# Designing a minibinder for an oyster C-type lectin domain

The target is a C-type lectin domain-containing protein from the oyster family, Ostreidae.

Target sequence: MIRTIGCLFNLLHIAFGCLIGWTPFNTSCYHLSGESTSWMDAMKMCEMRGAYLAHVDAASEDDFITSLMKTNGVHNVWLGGSDWSVEGQWVWEPEGTPFQYSRFSSGKPDNKNGENCLVKQAHHHYHWNDNDCDDHNAYICENRNNLGNPAVG

Starting binder sequence: DDDDDDDDDDDDDRRERERRQYRKDARFMASFLRLLADIDDDETRRALRMFEDALDRDEPVFSKKELREAFAKAMKRYRERMERERRRRR

Co-folded model of the target and the binder:
């Protein structure tokens, strides 16, 4: 009986592609937080869920995250980008991979010292901004589904 | 003559802002190292103690460059931990 409950949860994950409370898009599952934290605490919270702060590699992915924010009434979310290691050089953490796609607001990032963390903001038309890593924002975790290795071109 | 006094006040304000930024940066690093402390790594624990000790001082112990390099090293260790956990999936 106890093991049957664990199997049911696994079956629900497989059937929907994502755990309950996570939303599928493309080959990933996404979770929008119910709380606001600093960027580092958001990274930790995603890691505790077996995930990472979302990496946005395409306009379609960015638009999907916009729809999550709108549906939940969330105005600001942390994304997994940072230029903390090298000022002005934005990478997706923890991998350290350079941005291939970006949607910074006009005039952003302005590369001010101390604004080293990536935020997506409703009041900037859901575009990206550099922000103080100690600010408290909601966040989006992403868990890449490695089963099925689908390439959506 | 009053202009000279204004220059001194501006330098003091700049130093105070730099000290505040240093404390924020060091706190950011300490928070990241606490995330890594569960890795059970003596080097990580030693680094965490160094940054916690630095936070107790009034004077900066590390340059901005040293803090950025420490972050890059800590992030590399975090990445290596996550890769090991992925290989051990059960």

All structures and binding outcomes here are computed predictions, not laboratory measurements.

## Trial 1: Lys24Pro, Asp25Glu and Tyr78Gln

Together, these mutations are predicted to diminish binding relative to the template, meaning the best design so far, here the starting binder. In the template's helix 1, Lys24 forms a salt bridge with target Asp132, and Asp25 rests against target Trp84. In helix 3, Tyr78 lies across target Met43, Glu47 and Pro94.

The variant cannot be placed reliably on the target, so its contacts are unknown. Proline removes a charge and tends to disrupt helices, while glutamine lacks tyrosine's broad ring. Either could matter, but the mutations cannot be judged separately. The template stays.

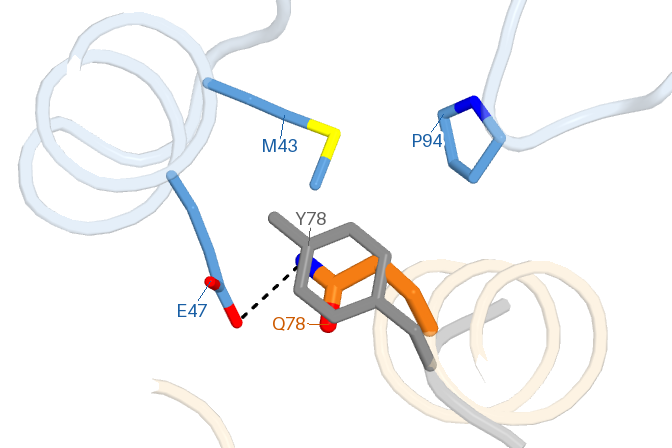
Tyr78Gln beside target Met43, Glu47 and Pro94, with the old side chain in gray, the new one in orange and target residues in blue. Each close-up shows one of several predicted models, with close polar atoms joined by dashes; the text follows the consensus of the predictions, so the two can differ.

## Trial 2: Phe28Ile, Arg68Glu and Tyr78Met

Predicted binding is weaker with this combination, and its position on the target is uncertain. In the template, Phe28 of helix 1 sits among target Trp39, Met40, Trp84 and Cys133. Arg68 of helix 3 hydrogen-bonds to the backbone of target Asp83 and Trp84 and pairs with target Glu87.

Glutamate at 68 would put a negative charge near that acid, and the other mutations each remove an aromatic ring from the interface. Any of them may contribute, and none is kept.

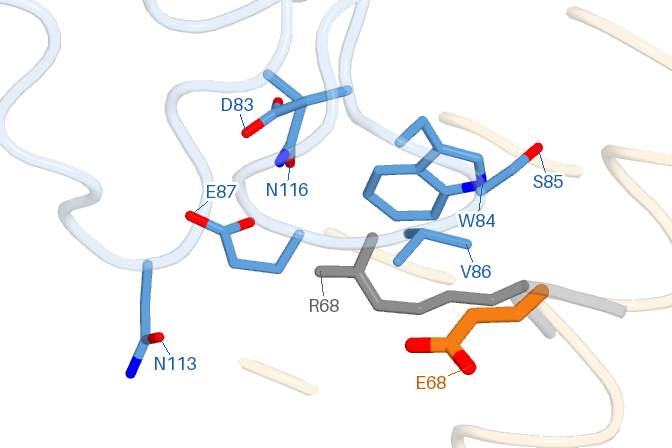
Arg68Glu with nearby target residues, including Asp83, Trp84, Ser85 and Glu87.

## Trial 3: Arg79His

Arg79His is predicted to boost binding. The binder's Arg79, in helix 3, lies against target Pro94 and Glu95 and donates a hydrogen bond to the Pro94 backbone. Histidine still touches both residues but gives up that bond.

A compact ring may suit this loop better than a long, flexible side chain, although the contacts alone do not explain the gain. His79 joins the template.

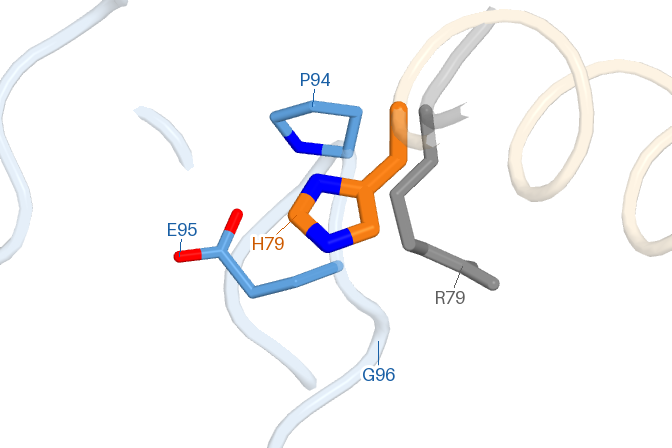
Arg79His next to target Pro94, Glu95 and Gly96.

## Trial 4: Ala72Glu

With Ala72Glu, predicted binding is weaker. Ala72 in helix 3 only grazes target Ser85. Glutamate makes fuller contact there, and the binder's Phe71 gains a contact with target Glu93. However, the binder's Arg68 loses its salt bridge with target Glu87 and its hydrogen bond to the backbone of target Trp84.

The new acid sits one helical turn from Arg68 and may draw it away from the target. Added contact at one position can thus come at a neighbor's expense. The template keeps Ala72.

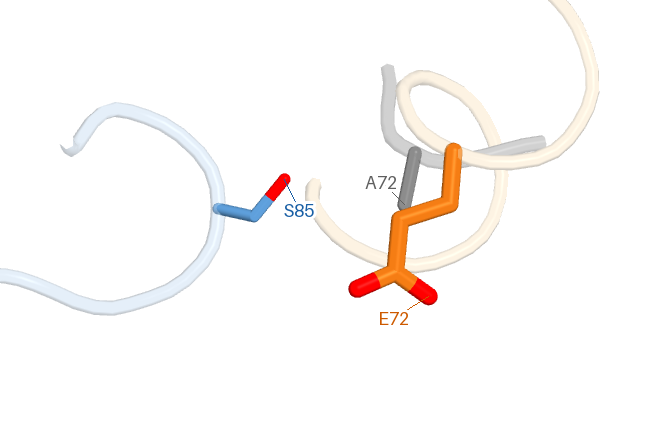
Ala72Glu beside target Ser85.

## Trial 5: Asp25Met, Phe28Thr and Met75Lys

These mutations are predicted to diminish binding sharply, and no dependable binding arrangement emerges. In the template, Asp25 and Phe28 both meet target Trp84, while Met75 in helix 3 nestles against target Met43, Glu93 and Pro94.

Threonine is much smaller than phenylalanine, and lysine brings a charge to a partly nonpolar patch. Hydrophobic packing may therefore suffer on both helices, though the share of each mutation is unknown. All three are dropped.

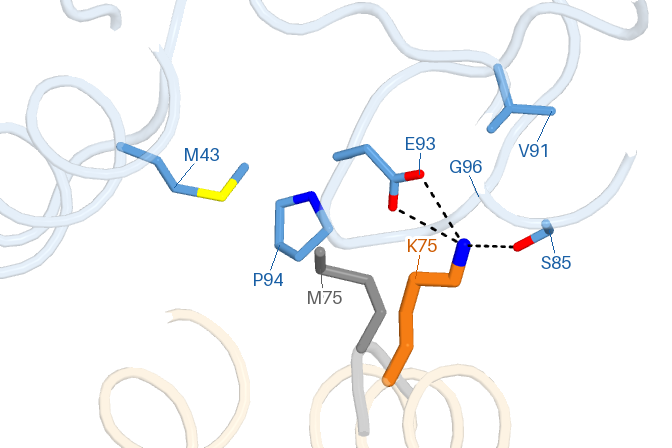
Met75Lys among target residues including Met43, Glu93 and Pro94.

## Trial 6: Phe28Leu

On its own, Phe28Leu is predicted to diminish binding. Leucine preserves the binder's contacts with target Met40, Trp84 and Cys133 but no longer reaches target Trp39.

Both side chains are hydrophobic, so the difference probably lies in size and shape. A flat aromatic ring seems to fill this site more completely than a shorter, branched chain. Phe28 remains.

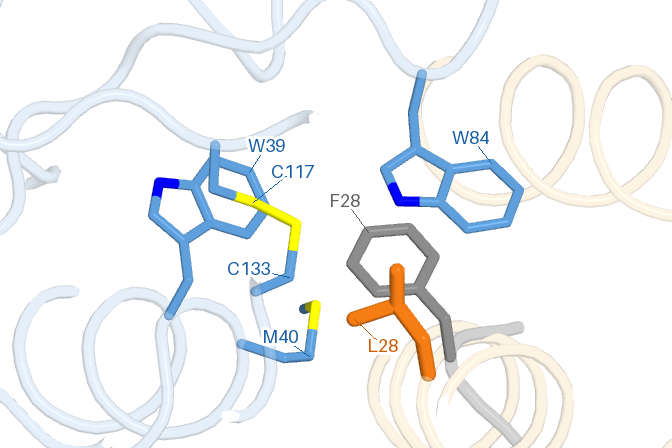
Phe28Leu with target Trp39, Met40, Trp84, Cys117 and Cys133.

## Trial 7: Arg68Tyr

Predicted binding is essentially unchanged by Arg68Tyr. Tyrosine lies against target Trp84 but gives up arginine's backbone hydrogen bonds, its contact with target Ser85 and its salt bridge with target Glu87.

The binder also shifts. Its Lys24 gains a salt bridge with target Asp134 and its Met29 meets target Trp84. Meanwhile, its Leu67 leaves that tryptophan, and its Met75 parts from target Met43 and Glu93. Gains on helix 1 appear to offset losses on helix 3, and the template retains Arg68.

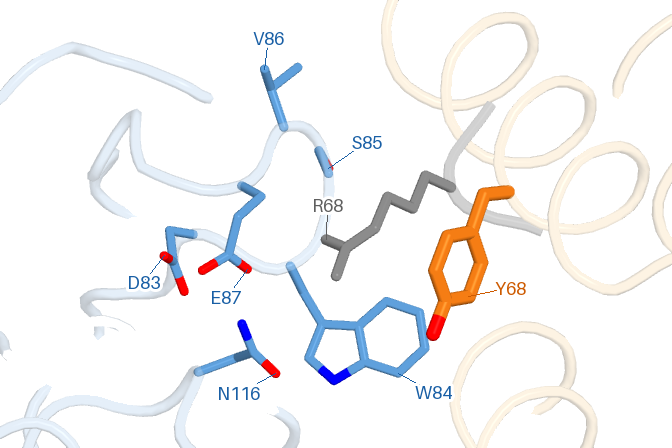
Arg68Tyr near the target segment from Asp83 to Glu87.

## Trial 8: Arg57Asn, His79Arg and Met82Gln

This set is predicted to diminish binding. Binder position 57 lies in a loop and makes no lasting target contact with either side chain. The restored Arg79 touches target Pro94 and Glu95, as histidine does, and adds a hydrogen bond to the Glu95 backbone. In helix 3, Gln82 loses methionine's faint contacts with target Ala51, Tyr52 and Pro94.

Trial 3 suggests that the return to arginine accounts for at least part of the decline, despite its hydrogen bond. The effects of the other mutations remain unresolved, and the template is unchanged.

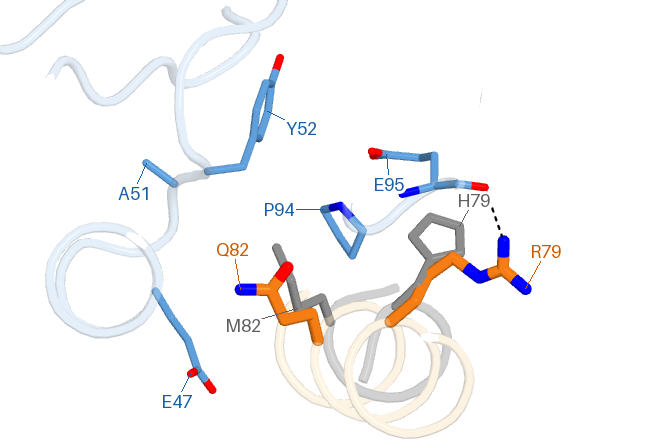
His79Arg and Met82Gln with target Glu47, Ala51, Tyr52, Pro94 and Glu95.

## Trial 9: Leu67Ile

Predicted binding is much stronger with Leu67Ile. Both side chains, in helix 3, rest against target Trp84. The new contacts appear farther along that helix, where Met75 reaches target Trp39 and Tyr78 forms a hydrogen bond with target Glu47.

Isoleucine is the same size as leucine but branches closer to the backbone. That change of shape may seat the whole helix more favorably, which would explain how a conservative mutation has such a large effect. Ile67 is carried forward.

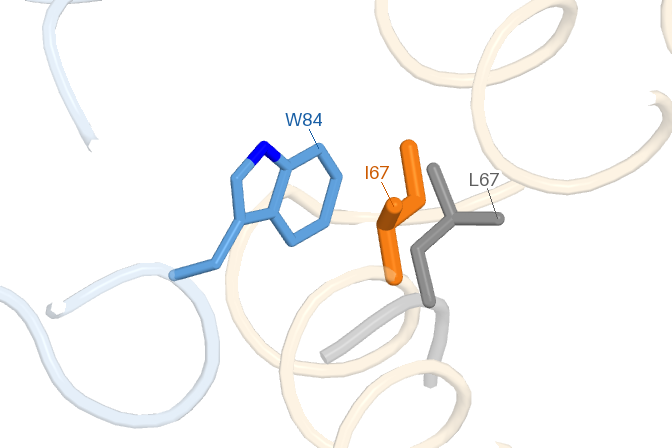
Leu67Ile against target Trp84.

## Trial 10: Phe32Tyr

Phe32Tyr is predicted to diminish binding greatly. In the template, Phe32 of helix 1 contacts target Met40. With tyrosine, the binder has no reliable placement.

The only chemical addition is a hydroxyl group. It may crowd the site or become buried without a hydrogen-bond partner, though there is no trustworthy structure to distinguish these possibilities. The mutation is discarded.

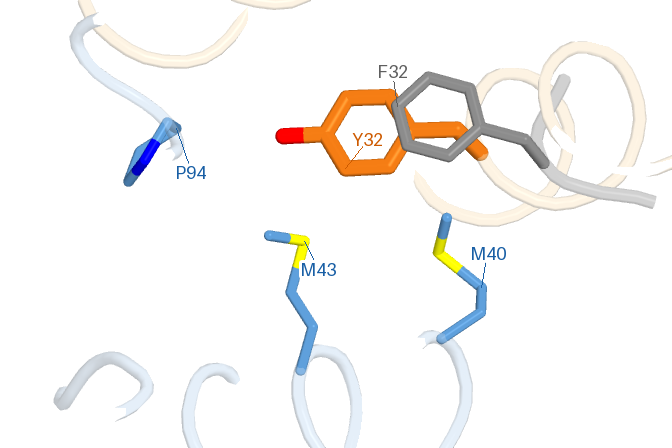
Phe32Tyr near target Met40, Met43 and Pro94.

## Trial 11: Phe28Lys, Met29Ala and Phe71Lys

Predicted binding is far weaker for this variant, whose docking is also uncertain. In the template, all three binder residues touch target Trp84: Phe28 and Met29 from helix 1, and Phe71 from helix 3. Phe28 also meets target Met40, and Phe71 meets target Ser85.

Two lysines and a small alanine would remove much of the nonpolar cover around the tryptophan. This is a plausible collective cause, although it singles out no mutation. The template stands.

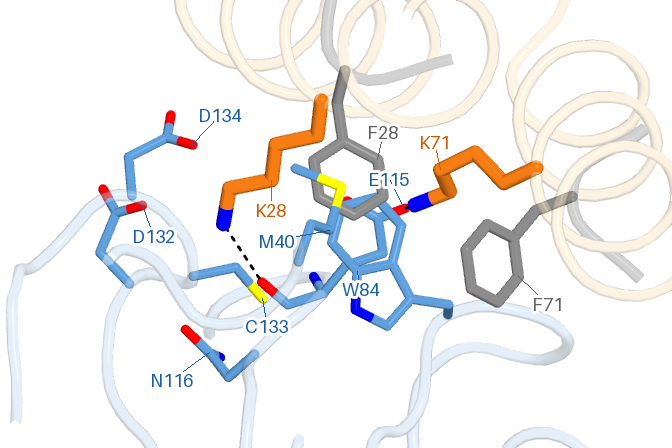
Phe28Lys and Phe71Lys with surrounding target residues, including Met40, Trp84 and Cys133.

## Trial 12: Phe28Gly

Phe28Gly is predicted to diminish binding severely. Where phenylalanine fits against target Met40 and Trp84, glycine scarcely reaches either. The binder's Asp25 and Ile67 also lose target Trp84, and its Arg81 loses a salt bridge with target Glu47. New contacts, from binder Gln21 to target Asn113 and from binder Phe71 to target Met40, evidently do not compensate.

Glycine probably leaves a cavity and may also loosen helix 1. Alongside the milder loss with leucine, this suggests that Phe28 anchors the surrounding interface. It stays in the template.

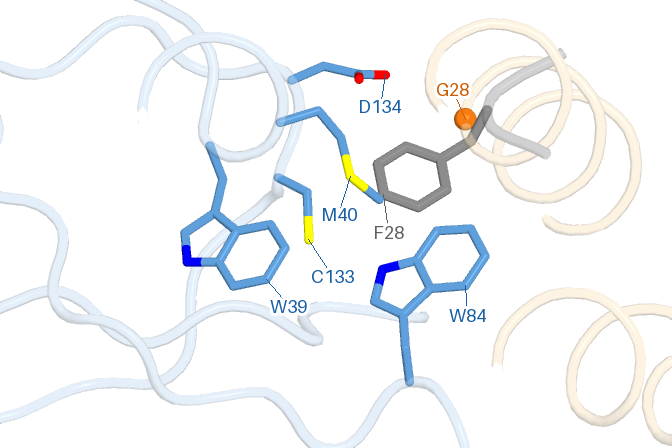
Phe28Gly with target Trp39, Met40, Trp84, Cys133 and Asp134.

## Trial 13: Lys24Glu, Phe32Leu and Leu36Pro

With these helix 1 mutations, predicted binding is much weaker, and the complex cannot be modelled with confidence. In the template, Lys24 pairs with target Asp132 beside target Asp134, Phe32 touches target Met40, and Leu36 has no consistent target contact.

Glutamate at 24 would face like charges, and proline at 36 could distort the helix even without touching the target. The trial cannot separate these effects from that of Leu32. The combination is not kept.

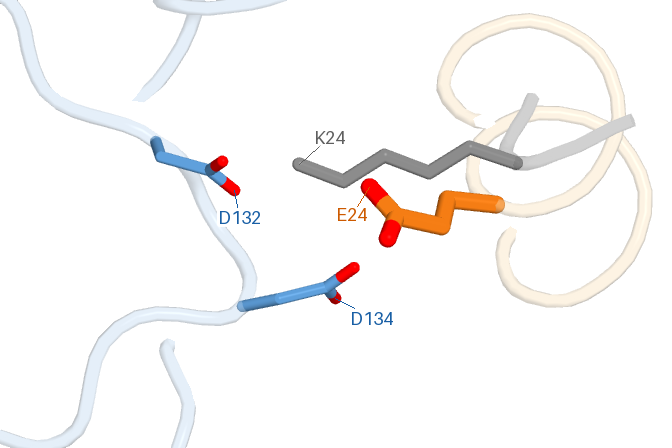
Lys24Glu near target Asp132 and Asp134, with the variant superimposed on the template's pose.

## Trial 14: Ser31Asn, Phe32Leu and Met50Ala

Together, these mutations are predicted to boost binding. In helix 1, Asn31 and Leu32 both touch target Met40, as their predecessors do. Position 50, in helix 2, has no persistent target contact before or after. Elsewhere, binder Phe71 gains target Glu93 and binder Met82 settles against target Pro94, while binder Met75 loses target Trp39.

Small adjustments in packing may be responsible, but no mutation can take individual credit. Leucine is evidently acceptable at 32 in this setting, which turns suspicion in trial 13 toward Glu24 and Pro36. All three mutations enter the template.

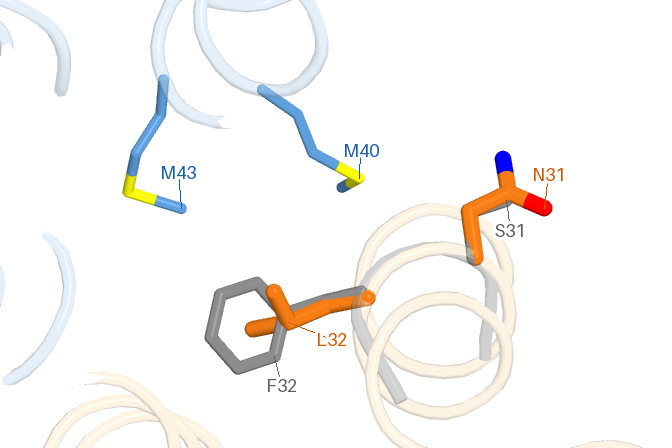
Phe32Leu and Ser31Asn beside target Met40 and Met43.

## Trial 15: Arg68Tyr

In the current template, Arg68Tyr is predicted to diminish binding substantially. The binder's Arg68 now contacts only target Ser85. Tyrosine keeps that contact and adds target Trp84, while binder Phe28 regains target Trp39. These contacts do not explain the loss.

The same mutation is neutral in trial 7, before the changes at binder positions 67, 31, 32 and 50. Its effect therefore appears to depend on the surrounding sequence. Arg68 is retained.

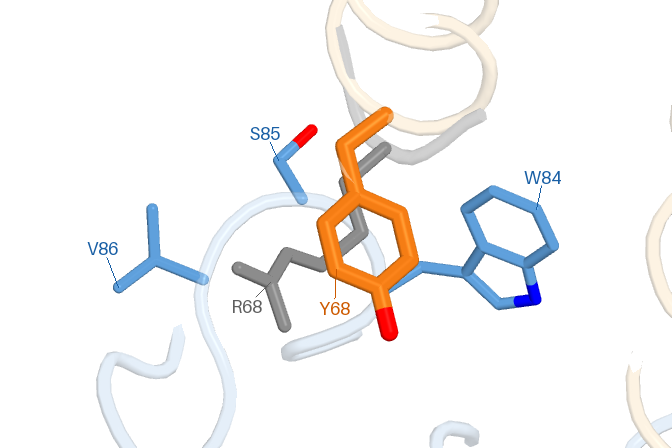
Arg68Tyr with target Trp84, Ser85 and Val86.

## Trial 16: Lys24Gln

Predicted binding is weaker with Lys24Gln. The binder's lysine forms a salt bridge with target Asp132 and lies against target Asp134. Glutamine hydrogen-bonds to Asp134 but loses the salt bridge.

A neutral amide seems a poorer partner than a positive charge for these neighboring aspartates. The template keeps Lys24.

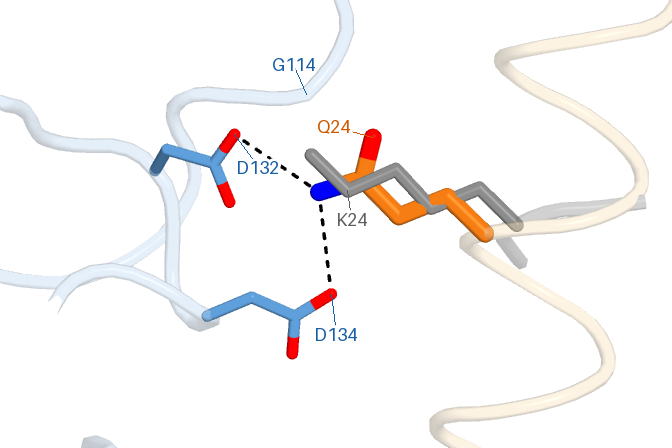
Lys24Gln near target Gly114, Asp132 and Asp134.

## The resulting design

The best design is the template from trial 14, which carries Ser31Asn, Phe32Leu, Met50Ala, Leu67Ile and Arg79His. Its predicted binding is much stronger than that of the starting binder, and its interface is modelled with confidence.

Final binder sequence: DDDDDDDDDDDDDRRERERRQYRKDARFMANLLRLLADIDDDETRRALRAFEDALDRDEPVFSKKEIREAFAKAMKRYHERMERERRRRR

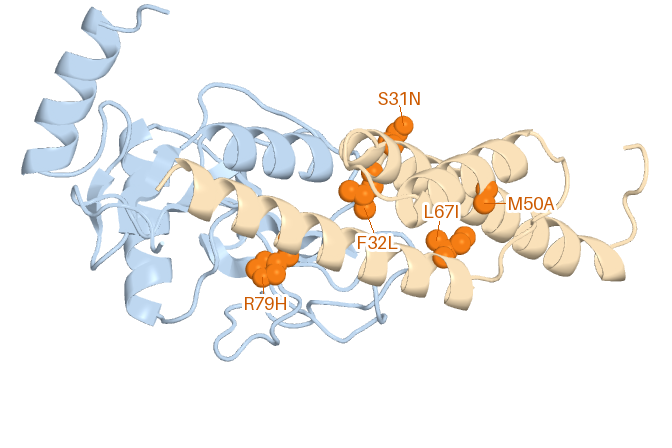
The final complex, with the target in pale blue, the binder in pale orange and the side chains that differ from the start as orange spheres.

## What this target wants from a binder

The predictions favor a largely hydrophobic interface built from helices 1 and 3. Around target Trp84 and Met40, binder position 28 needs a large nonpolar side chain, with phenylalanine the best of those tried. Isoleucine is strongly preferred to leucine at binder position 67, and binder Met29 and Phe71 add to the cover over the tryptophan. Against target Met40, binder position 32 accommodates phenylalanine or, alongside Asn31 and Ala50, leucine.

Binder Met75 and Tyr78 cover target Met43 and Pro94, although neither is tested alone. Beside them, histidine is favored over arginine at binder position 79. Positive charges complement the target's acids: binder Lys24 pairs with target Asp132, and binder Arg81 with target Glu47, though only the lysine is tested.

The predictions argue against shrinking binder residue 28, removing the charge at 24, and placing tyrosine at 32, glutamate at 72 or, in the final background, tyrosine at 68. Prolines in helix 1 and lysines in the hydrophobic patch also look unfavorable, but that evidence comes only from combined mutations.